Biochemist: Which surface does this minibinder cover? The target is a DUF2622 domain-containing protein from Morganellaceae, possibly just one domain of it.

Target sequence: MARCTVRVELPNADYDDYQNLHERMSHNGFHKYIKSNDGIWYSLPNAEYNYDGNLDLEGVFQSAINVAKSVRVNAKVLVTESAGRLWYNLDKI

Starting binder: NDDDSGSGSGRQRRKRRRLAALDRILRGLDAQFWRAIKAKDTKQMDKTYEQDNAVADRRAQVAALQ

This is the structural model for those sequences.
Amino acid sequence: MARCTVRVELPNADYDDYQNLHERMSHNGFHKYIKSNDGIWYSLPNAEYNYDGNLDLEGVFQSAINVAKSVRVNAKVLVTESAGRLWYNLDKI
Amino acid sequence: NDDDSGSGSGRQRRKRRRLAALDRILRGLDAQFWRAIKAKDTKQMDKTYEQDNAVADRRAQVAALQ
């Protein structure tokens, strides 16, 4: 079980491509929101996704690159398995 | 249909149909989550998020099938 942050850049993509990415990412457990220990939900910055599921780091990586490549074959993807995640001034949902 | 029933292409078509069905469910859960946000219903947000994660896990299992 891994807690990961995923960052995706789609080279030469337009707004609709990023909307498509966001939908497909969410279908695979990559959400643009994160819940605090206090039970409050926050929006992540653009290009960032929260994964909080049962795959290990390698599984998360394979899933994220498959999703991103389905939108743009040359997508840039970084996956970080988090020891912890802290934030300041993110918008509450 | 292909001459080779149960072939690689037939398995891939069944896999695509299963994934499409799960994607429809996930789209519905996304809409449900945003409705809970508008209603400021934190318990429904939590419940919907857990449902979404469970369906996404199931989707990952289907996507991994050969």
């Amino acid at each position: 079980m891994a807690r990961c942050t995923v960052r995706v850049e789609l080279p030469n993509a337009d707004y609709d491509d990023y909307q498509n990415l966001h939908e497909r990412m969410s279908h695979n457990g990559f959400h643009k929101y994160i819940k605090s220990n206090d039970g409050i939900w926050y929006s992540l910055p653009n290009a960032e996704y929260n994964y909080d599921g049962n795959l290990d780091l390698e599984g998360v990586f394979q899933s994220a690159i498959n999703v991103a490549k389905s939108v743009r074959v040359n997508a840039k993807v970084l996956v970080t398995e988090s020891a912890g995640r802290l934030w300041y001034n993110l918008d509450k949902i | 249909n292909d001459d080779d029933s149960g072939s690689g292409s037939g398995r891939q078509r069944r896999k695509r149909r299963r994934l499409a069905a799960l994607d429809r469910i996930l789209r519905g859960l996304d809409a449900q989550f945003w409705r809970a946000i508008k209603a400021k219903d934190t318990k429904q947000m939590d419940k919907t998020y857990e449902q979404d994660n469970a369906v996404a896990d199931r989707r990952a299992q289907v996507a991994a099938l050969q």

Structural biologist: The site spans a helix and the neighboring loops and strands, mixing polar side chains with aromatic ones. All the structures here are predictions, and each effect comes from comparing computed interfaces, with nothing measured. We judge every variant against the template, the best design so far. Initially that is the starting binder, whose position on the target is uncertain.

Biochemist: What do D46Q/D57A do, in the binder's second helix?

Structural biologist: Neither aspartate has a reliable partner to begin with. The pair is predicted to be neutral, so the template stays. Removing both negative charges leaves the placement unresolved.

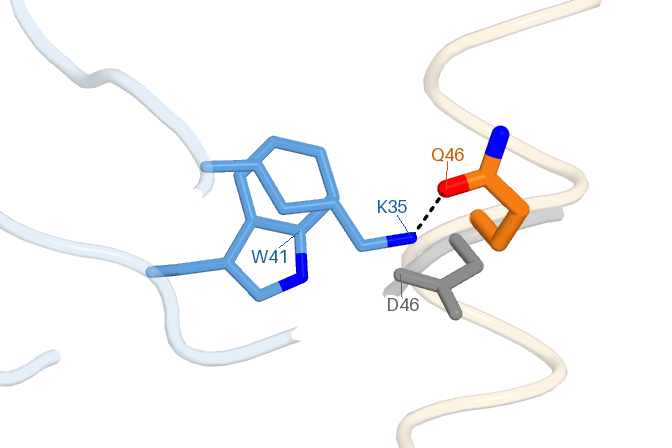
D46Q near target K35 and W41, with the old side chain gray, the new one orange and target residues blue. Each close-up shows one of several predicted models, with close polar atoms joined by dashes; the text follows the consensus of the predictions, so the two can differ.

Biochemist: And D30N/Y49S, one mutation in each helix?

Structural biologist: The original contacts are unknown here too. This variant ranks lower and has no dependable pose. It gives up a charge and an aromatic ring together, so I cannot blame either alone.

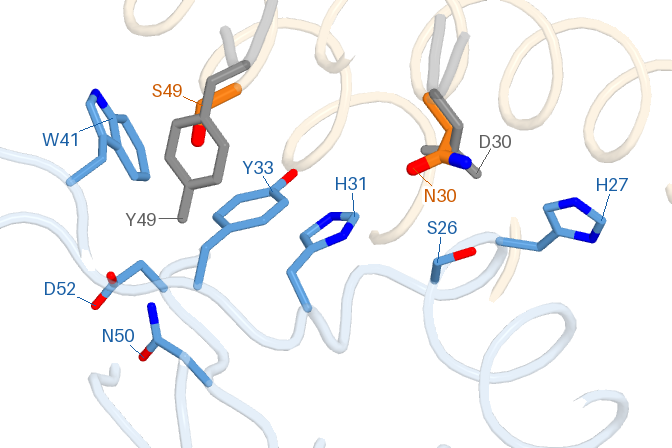
Y49S and D30N, with target residues including S26, H31, Y33 and W41.

Biochemist: What about D23P/I37A in the first helix?

Structural biologist: Neither position has an established contact, and the change is predicted to be deleterious. Docking remains uncertain. Proline may disturb the helix, while alanine offers less nonpolar surface than isoleucine.

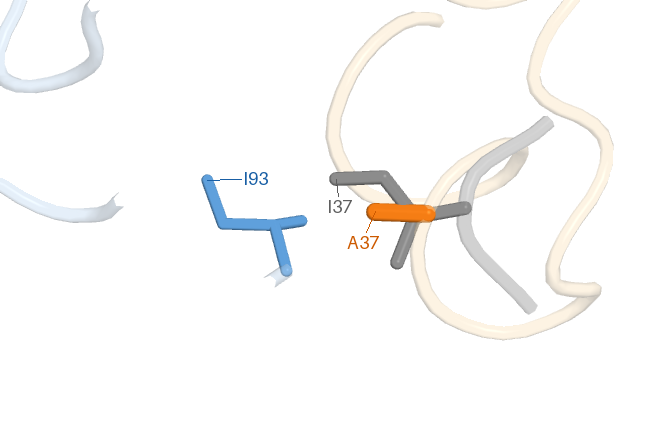
I37A beside target I93.

Biochemist: How does F33V/T42L/D46N fare, with mutations across both helices?

Structural biologist: I cannot assign partners to the old residues. The variant ranks below the template, again without a trustworthy placement, so contacts offer no explanation.

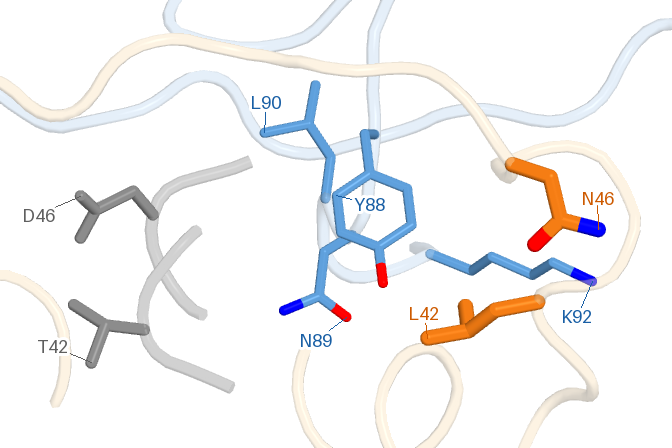
D46N and T42L near target Y88, N89, L90 and K92, with the old binder laid onto the new pose.

Biochemist: Suppose we move a ring from the first helix to the second, with F33I/A56Y?

Structural biologist: What the phenylalanine and alanine touch is unresolved. The exchange is predicted to be deleterious. Tyrosine needs much more room than alanine, but with no firm pose, crowding is only a guess.

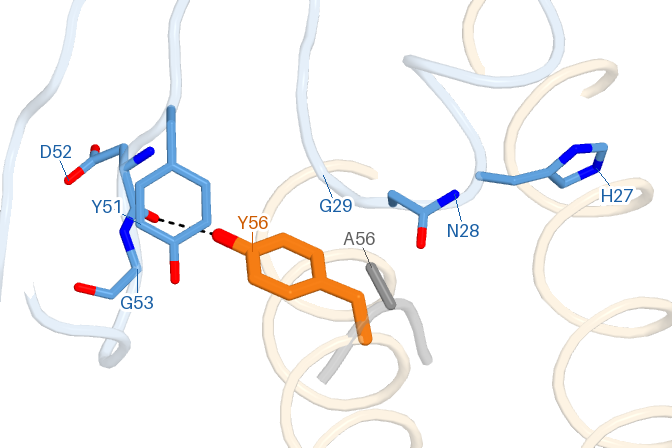
A56Y among target residues including H27, N28, Y51 and D52.

Biochemist: D52N/R59W removes opposite charges from the second helix. What follows?

Structural biologist: Neither has a known partner, and the variant ranks lower. The new amide and indole bring no convincing docking arrangement.

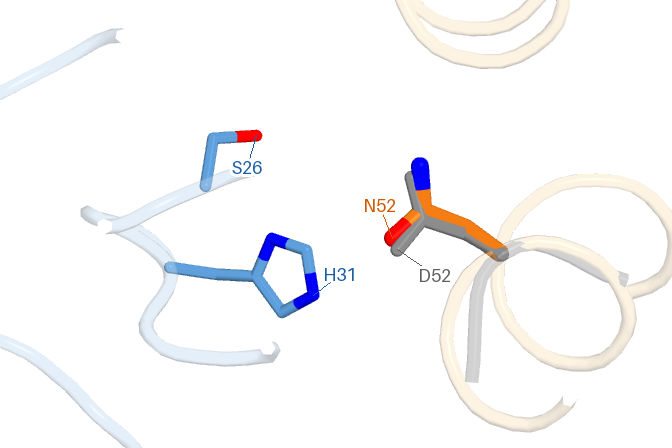
D52N near target S26 and H31.

Biochemist: What if L26W/M45H puts a ring into each helix?

Structural biologist: The leucine and methionine have no assignable contacts. Replacing them is predicted to be deleterious, with the pose still in doubt. Rigid rings may fit less easily than flexible side chains.

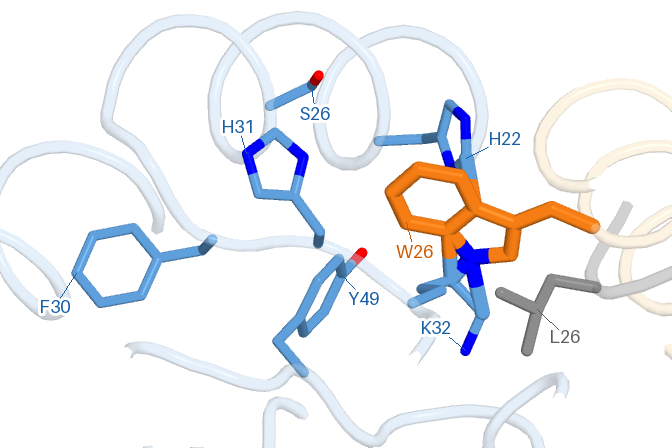
L26W near target H22, S26, F30 and H31, with the old binder laid onto the new pose.

Biochemist: And R27L/D57H, which replaces a charged residue in each helix?

Structural biologist: Their original partners are uncertain. This ranks lower too, and I have no reliable interface from which to say why.

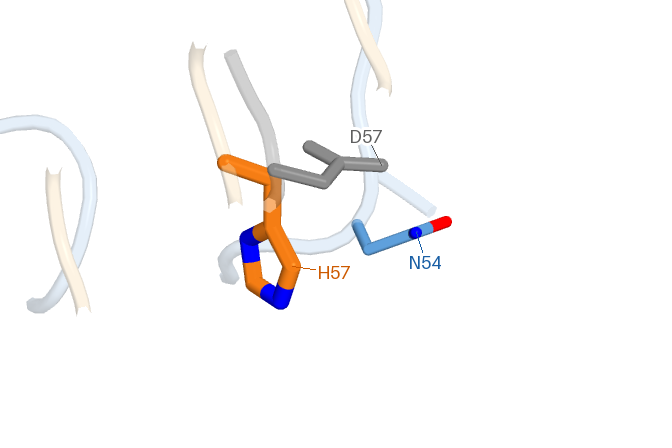
D57H beside target N54.

Biochemist: How about R27K/F33Y/M45Y, keeping the positive charge and introducing tyrosines in both helices?

Structural biologist: None of the three starts with a defined contact. Together the mutations are predicted to be deleterious. Tyrosine can both pack and hydrogen bond, but no credible pose emerges here.

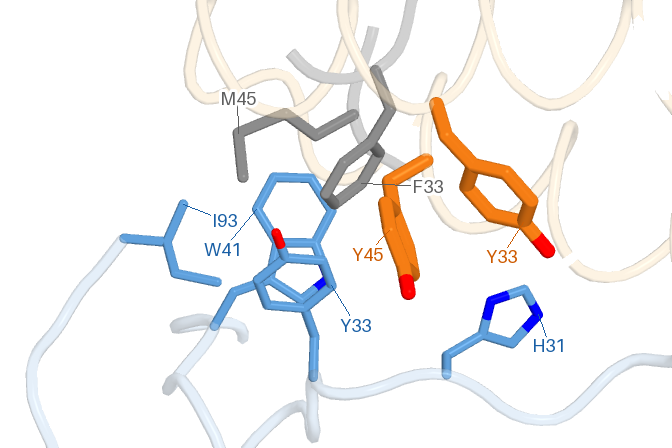
M45Y and F33Y with target H31, Y33, W41 and I93.

Biochemist: What happens with D23S/R27Y in the first helix and Y49L in the second?

Structural biologist: From equally uncertain contacts, the result is a lower rank and another unresolved placement. Leucine keeps position 49 hydrophobic but lacks the ring and hydroxyl, which might matter.

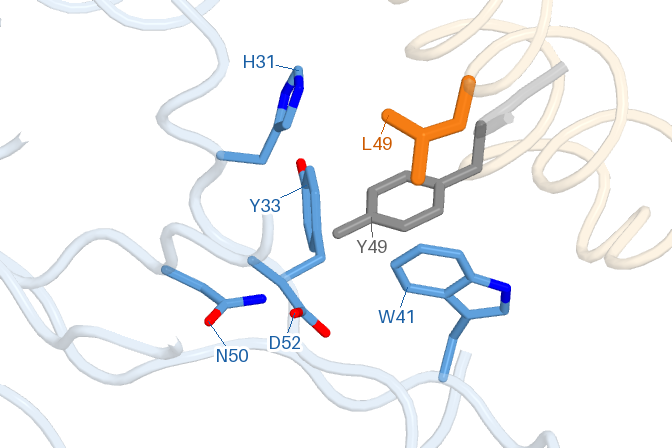
Y49L with target H31, Y33, W41, N50 and D52.

Biochemist: And G8S/R27E/Y49A, with a charge reversal in the first helix?

Structural biologist: The old side of the comparison again gives no dependable contacts. The variant is predicted to be deleterious and remains poorly located. Serine, leucine and alanine at binder position 49 all accompany lower ranks, hinting that tyrosine is useful, though each comes with other mutations.

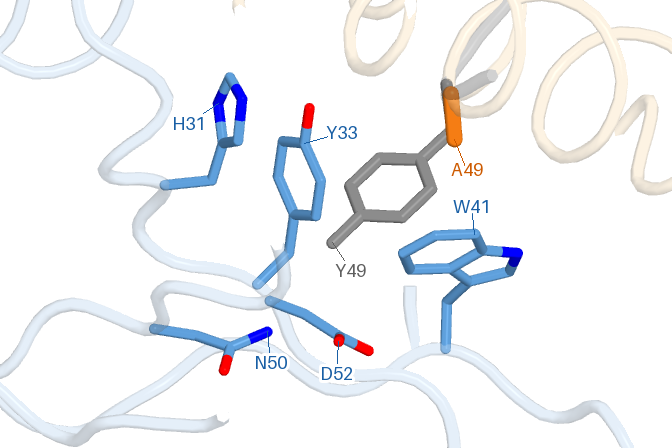
Y49A with target H31, Y33, W41, N50 and D52.

Biochemist: L26N/F33V trims hydrophobic surface from the first helix. What is the effect?

Structural biologist: Neither original residue can be placed against the target. The pair is predicted to be neutral and is not kept. Since both designs dock uncertainly, a tie says little about whether these side chains are dispensable.

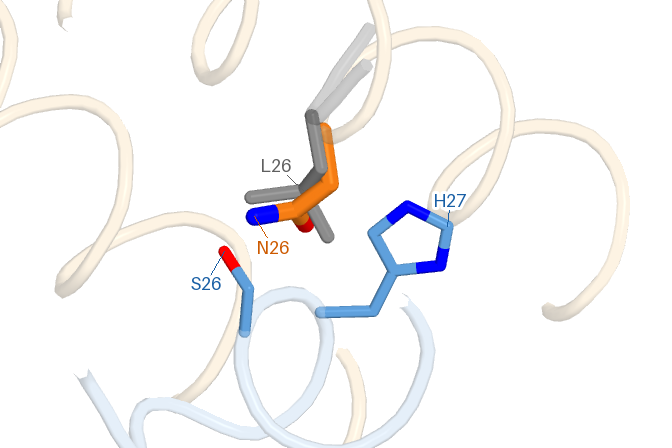
L26N beside target S26 and H27.

Biochemist: What about R27K/D46Q, combining two mutations we have seen separately?

Structural biologist: The arginine and aspartate still lack known partners. This combination ranks lower, with no secure pose. D46Q is also in a neutral variant, so its companion may matter.

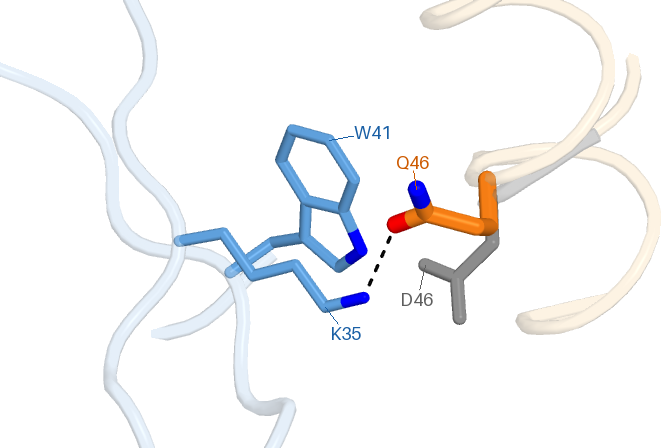
D46Q near target K35 and W41.

Biochemist: And W34Y/T42P, in the first helix and early in the second?

Structural biologist: Neither old residue has a defined contact. The variant ranks higher and becomes the template. The binder now has a discernible pose, yet neither new residue touches the target consistently. An indirect effect is plausible, perhaps through helix packing or proline shaping the start of the second helix, but I cannot separate the mutations.

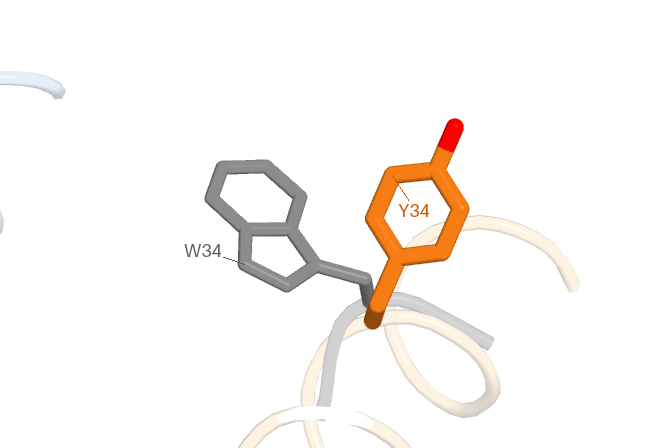
W34Y, with no target residue close enough to be drawn.

Biochemist: On that template, what does D30N/D46S do?

Structural biologist: Binder D30 hydrogen bonds to target S26, while binder D46 forms a salt bridge with target K35 and a hydrogen bond to target W41. The variant is predicted to be deleterious, and the pose becomes unreliable. Perhaps this template cannot tolerate altering both polar attachments at once.

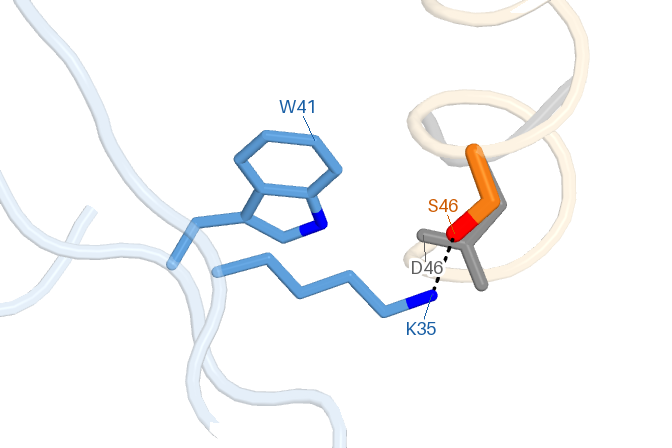
D46S near target K35 and W41.

Biochemist: What if D46 stays and we take D30N/K47I?

Structural biologist: Binder D30 has that bond to target S26, and K47, in the second helix, has no persistent contact. This ranks lower, and the placement is again lost. D30N is common to both variants, but the contacts do not establish it as the cause.

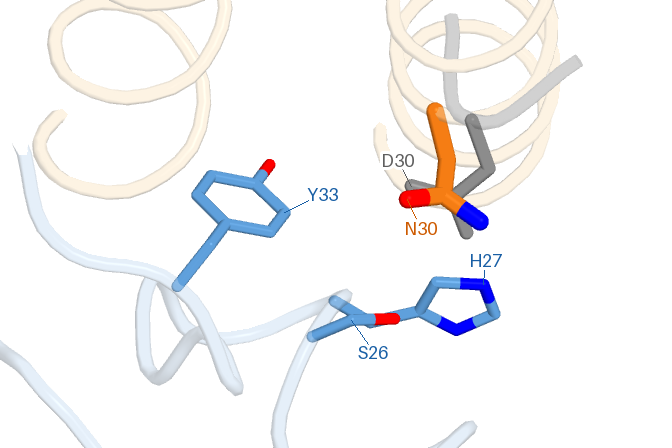
D30N with target S26, H27 and Y33.

Biochemist: How does D30P/R59K compare?

Structural biologist: Besides the D30 bond, this involves binder R59, which rests against target H27 and hydrogen bonds to target N28. The variant ranks far lower, with no reliable pose. Proline cannot make the side-chain bond and probably strains the first helix, while lysine may not reproduce arginine's contacts.

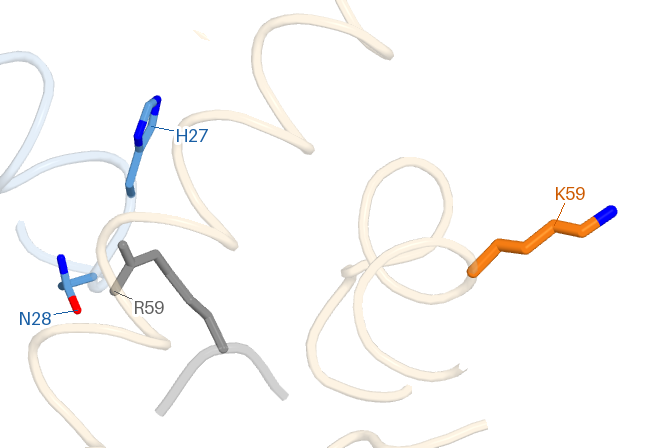
R59K near target H27 and N28, with the variant laid onto the earlier design's pose.

Biochemist: And D4S/D30N/D52I, which removes three acidic side chains?

Structural biologist: Binder D4 sits in a loop with no steady partner, D30 bonds to target S26, and binder D52 packs against and hydrogen bonds to target H31. This variant ranks far higher and is the new template.

Binder N30 keeps the bond to target S26, so that bond needs no charge. S4 still has no regular contact, and I52 only grazes target S26, H31 and Y33. Elsewhere, binder D57 stops packing on target N54, and binder R59 loses its bond to target N28. These contacts hardly explain so large a gain. Possibly a nonpolar residue is easier to bury beside the target's rings than an aspartate, but no mutation is isolated, and D30N evidently can appear in both higher and lower ranking variants.

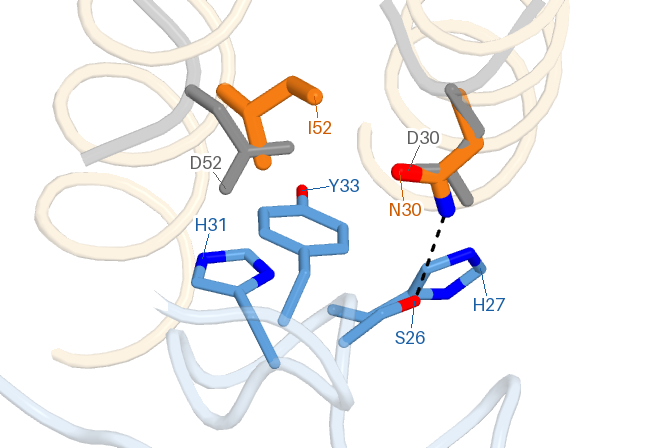
D52I and D30N with target S26, H27, H31 and Y33.

Biochemist: From there, what does D46S/T48P do in the second helix?

Structural biologist: Binder D46 still has its salt bridge to target K35 and its bond to target W41, while T48 makes no lasting contact. The pair is predicted to be beneficial and is carried forward.

Binder S46 hydrogen bonds to target K35, and P48 has no steady partner. The packing also shifts: binder I37 moves from target I93 to target Y33, binder M45 takes up target I93, and binder I52 settles against target H31. Binder Y49 leaves target Y33, and binder D57 loses a hydrogen bond to target N54. Proline may adjust the helix and allow a closer fit. Since D46S also appears in a lower ranking variant, its effect may depend on context.

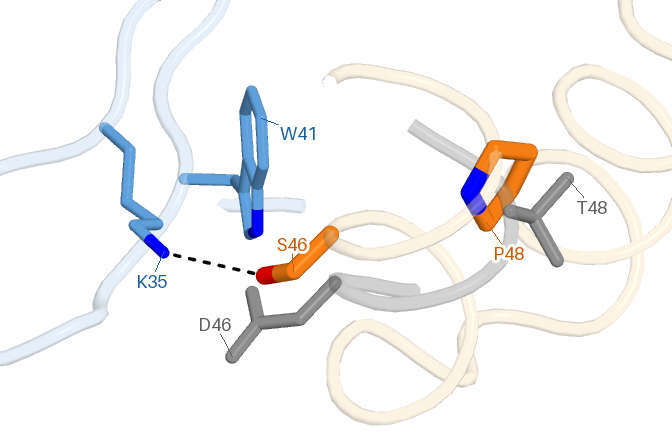
D46S and T48P, with target K35 and W41.

Biochemist: Which design is best overall?

Structural biologist: That one, carrying D4S/D30N/W34Y/T42P/D46S/T48P/D52I. It ranks far higher than the start, and its predicted interface is confident.

Final binder: NDDSSGSGSGRQRRKRRRLAALDRILRGLNAQFYRAIKAKDPKQMSKPYEQINAVADRRAQVAALQ

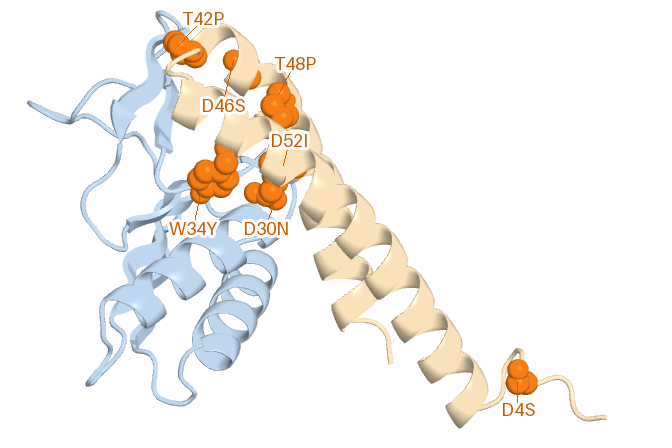
The whole final complex, with the target pale blue, the binder pale orange and side chains that differ from the start as orange spheres.

Biochemist: So what does this target want from a binder?

Structural biologist: The predictions favor aromatic and nonpolar side chains over its exposed rings. Binder F33 covers target H31 and Y33, Y34 now packs on target S26 and Y33, I37 on target Y33, and I52 on target H31. Binder M45 lies against target W41 and I93. Binder Y49 uses both features of tyrosine, packing on target H31 and W41 and hydrogen bonding to target N50 and D52. Binder L26 meets target H27, while the small A56 and A60 fit against target N28 and L55, respectively.

Around these, the models favor hydrogen-bonding side chains: binder D23 to target H27, N30 to target S26, S46 to target K35, N53 to target H31 and the target D52 backbone, and D57 to target Y51 and the target N54 backbone. A salt bridge to target K35 appears optional.

They argue against proline at binder positions 23 and 30, though it is accommodated at 42 and 48, and against replacing Y49 or putting rings at 45. Those cautions are tentative, because every variant combines mutations and most have uncertain poses.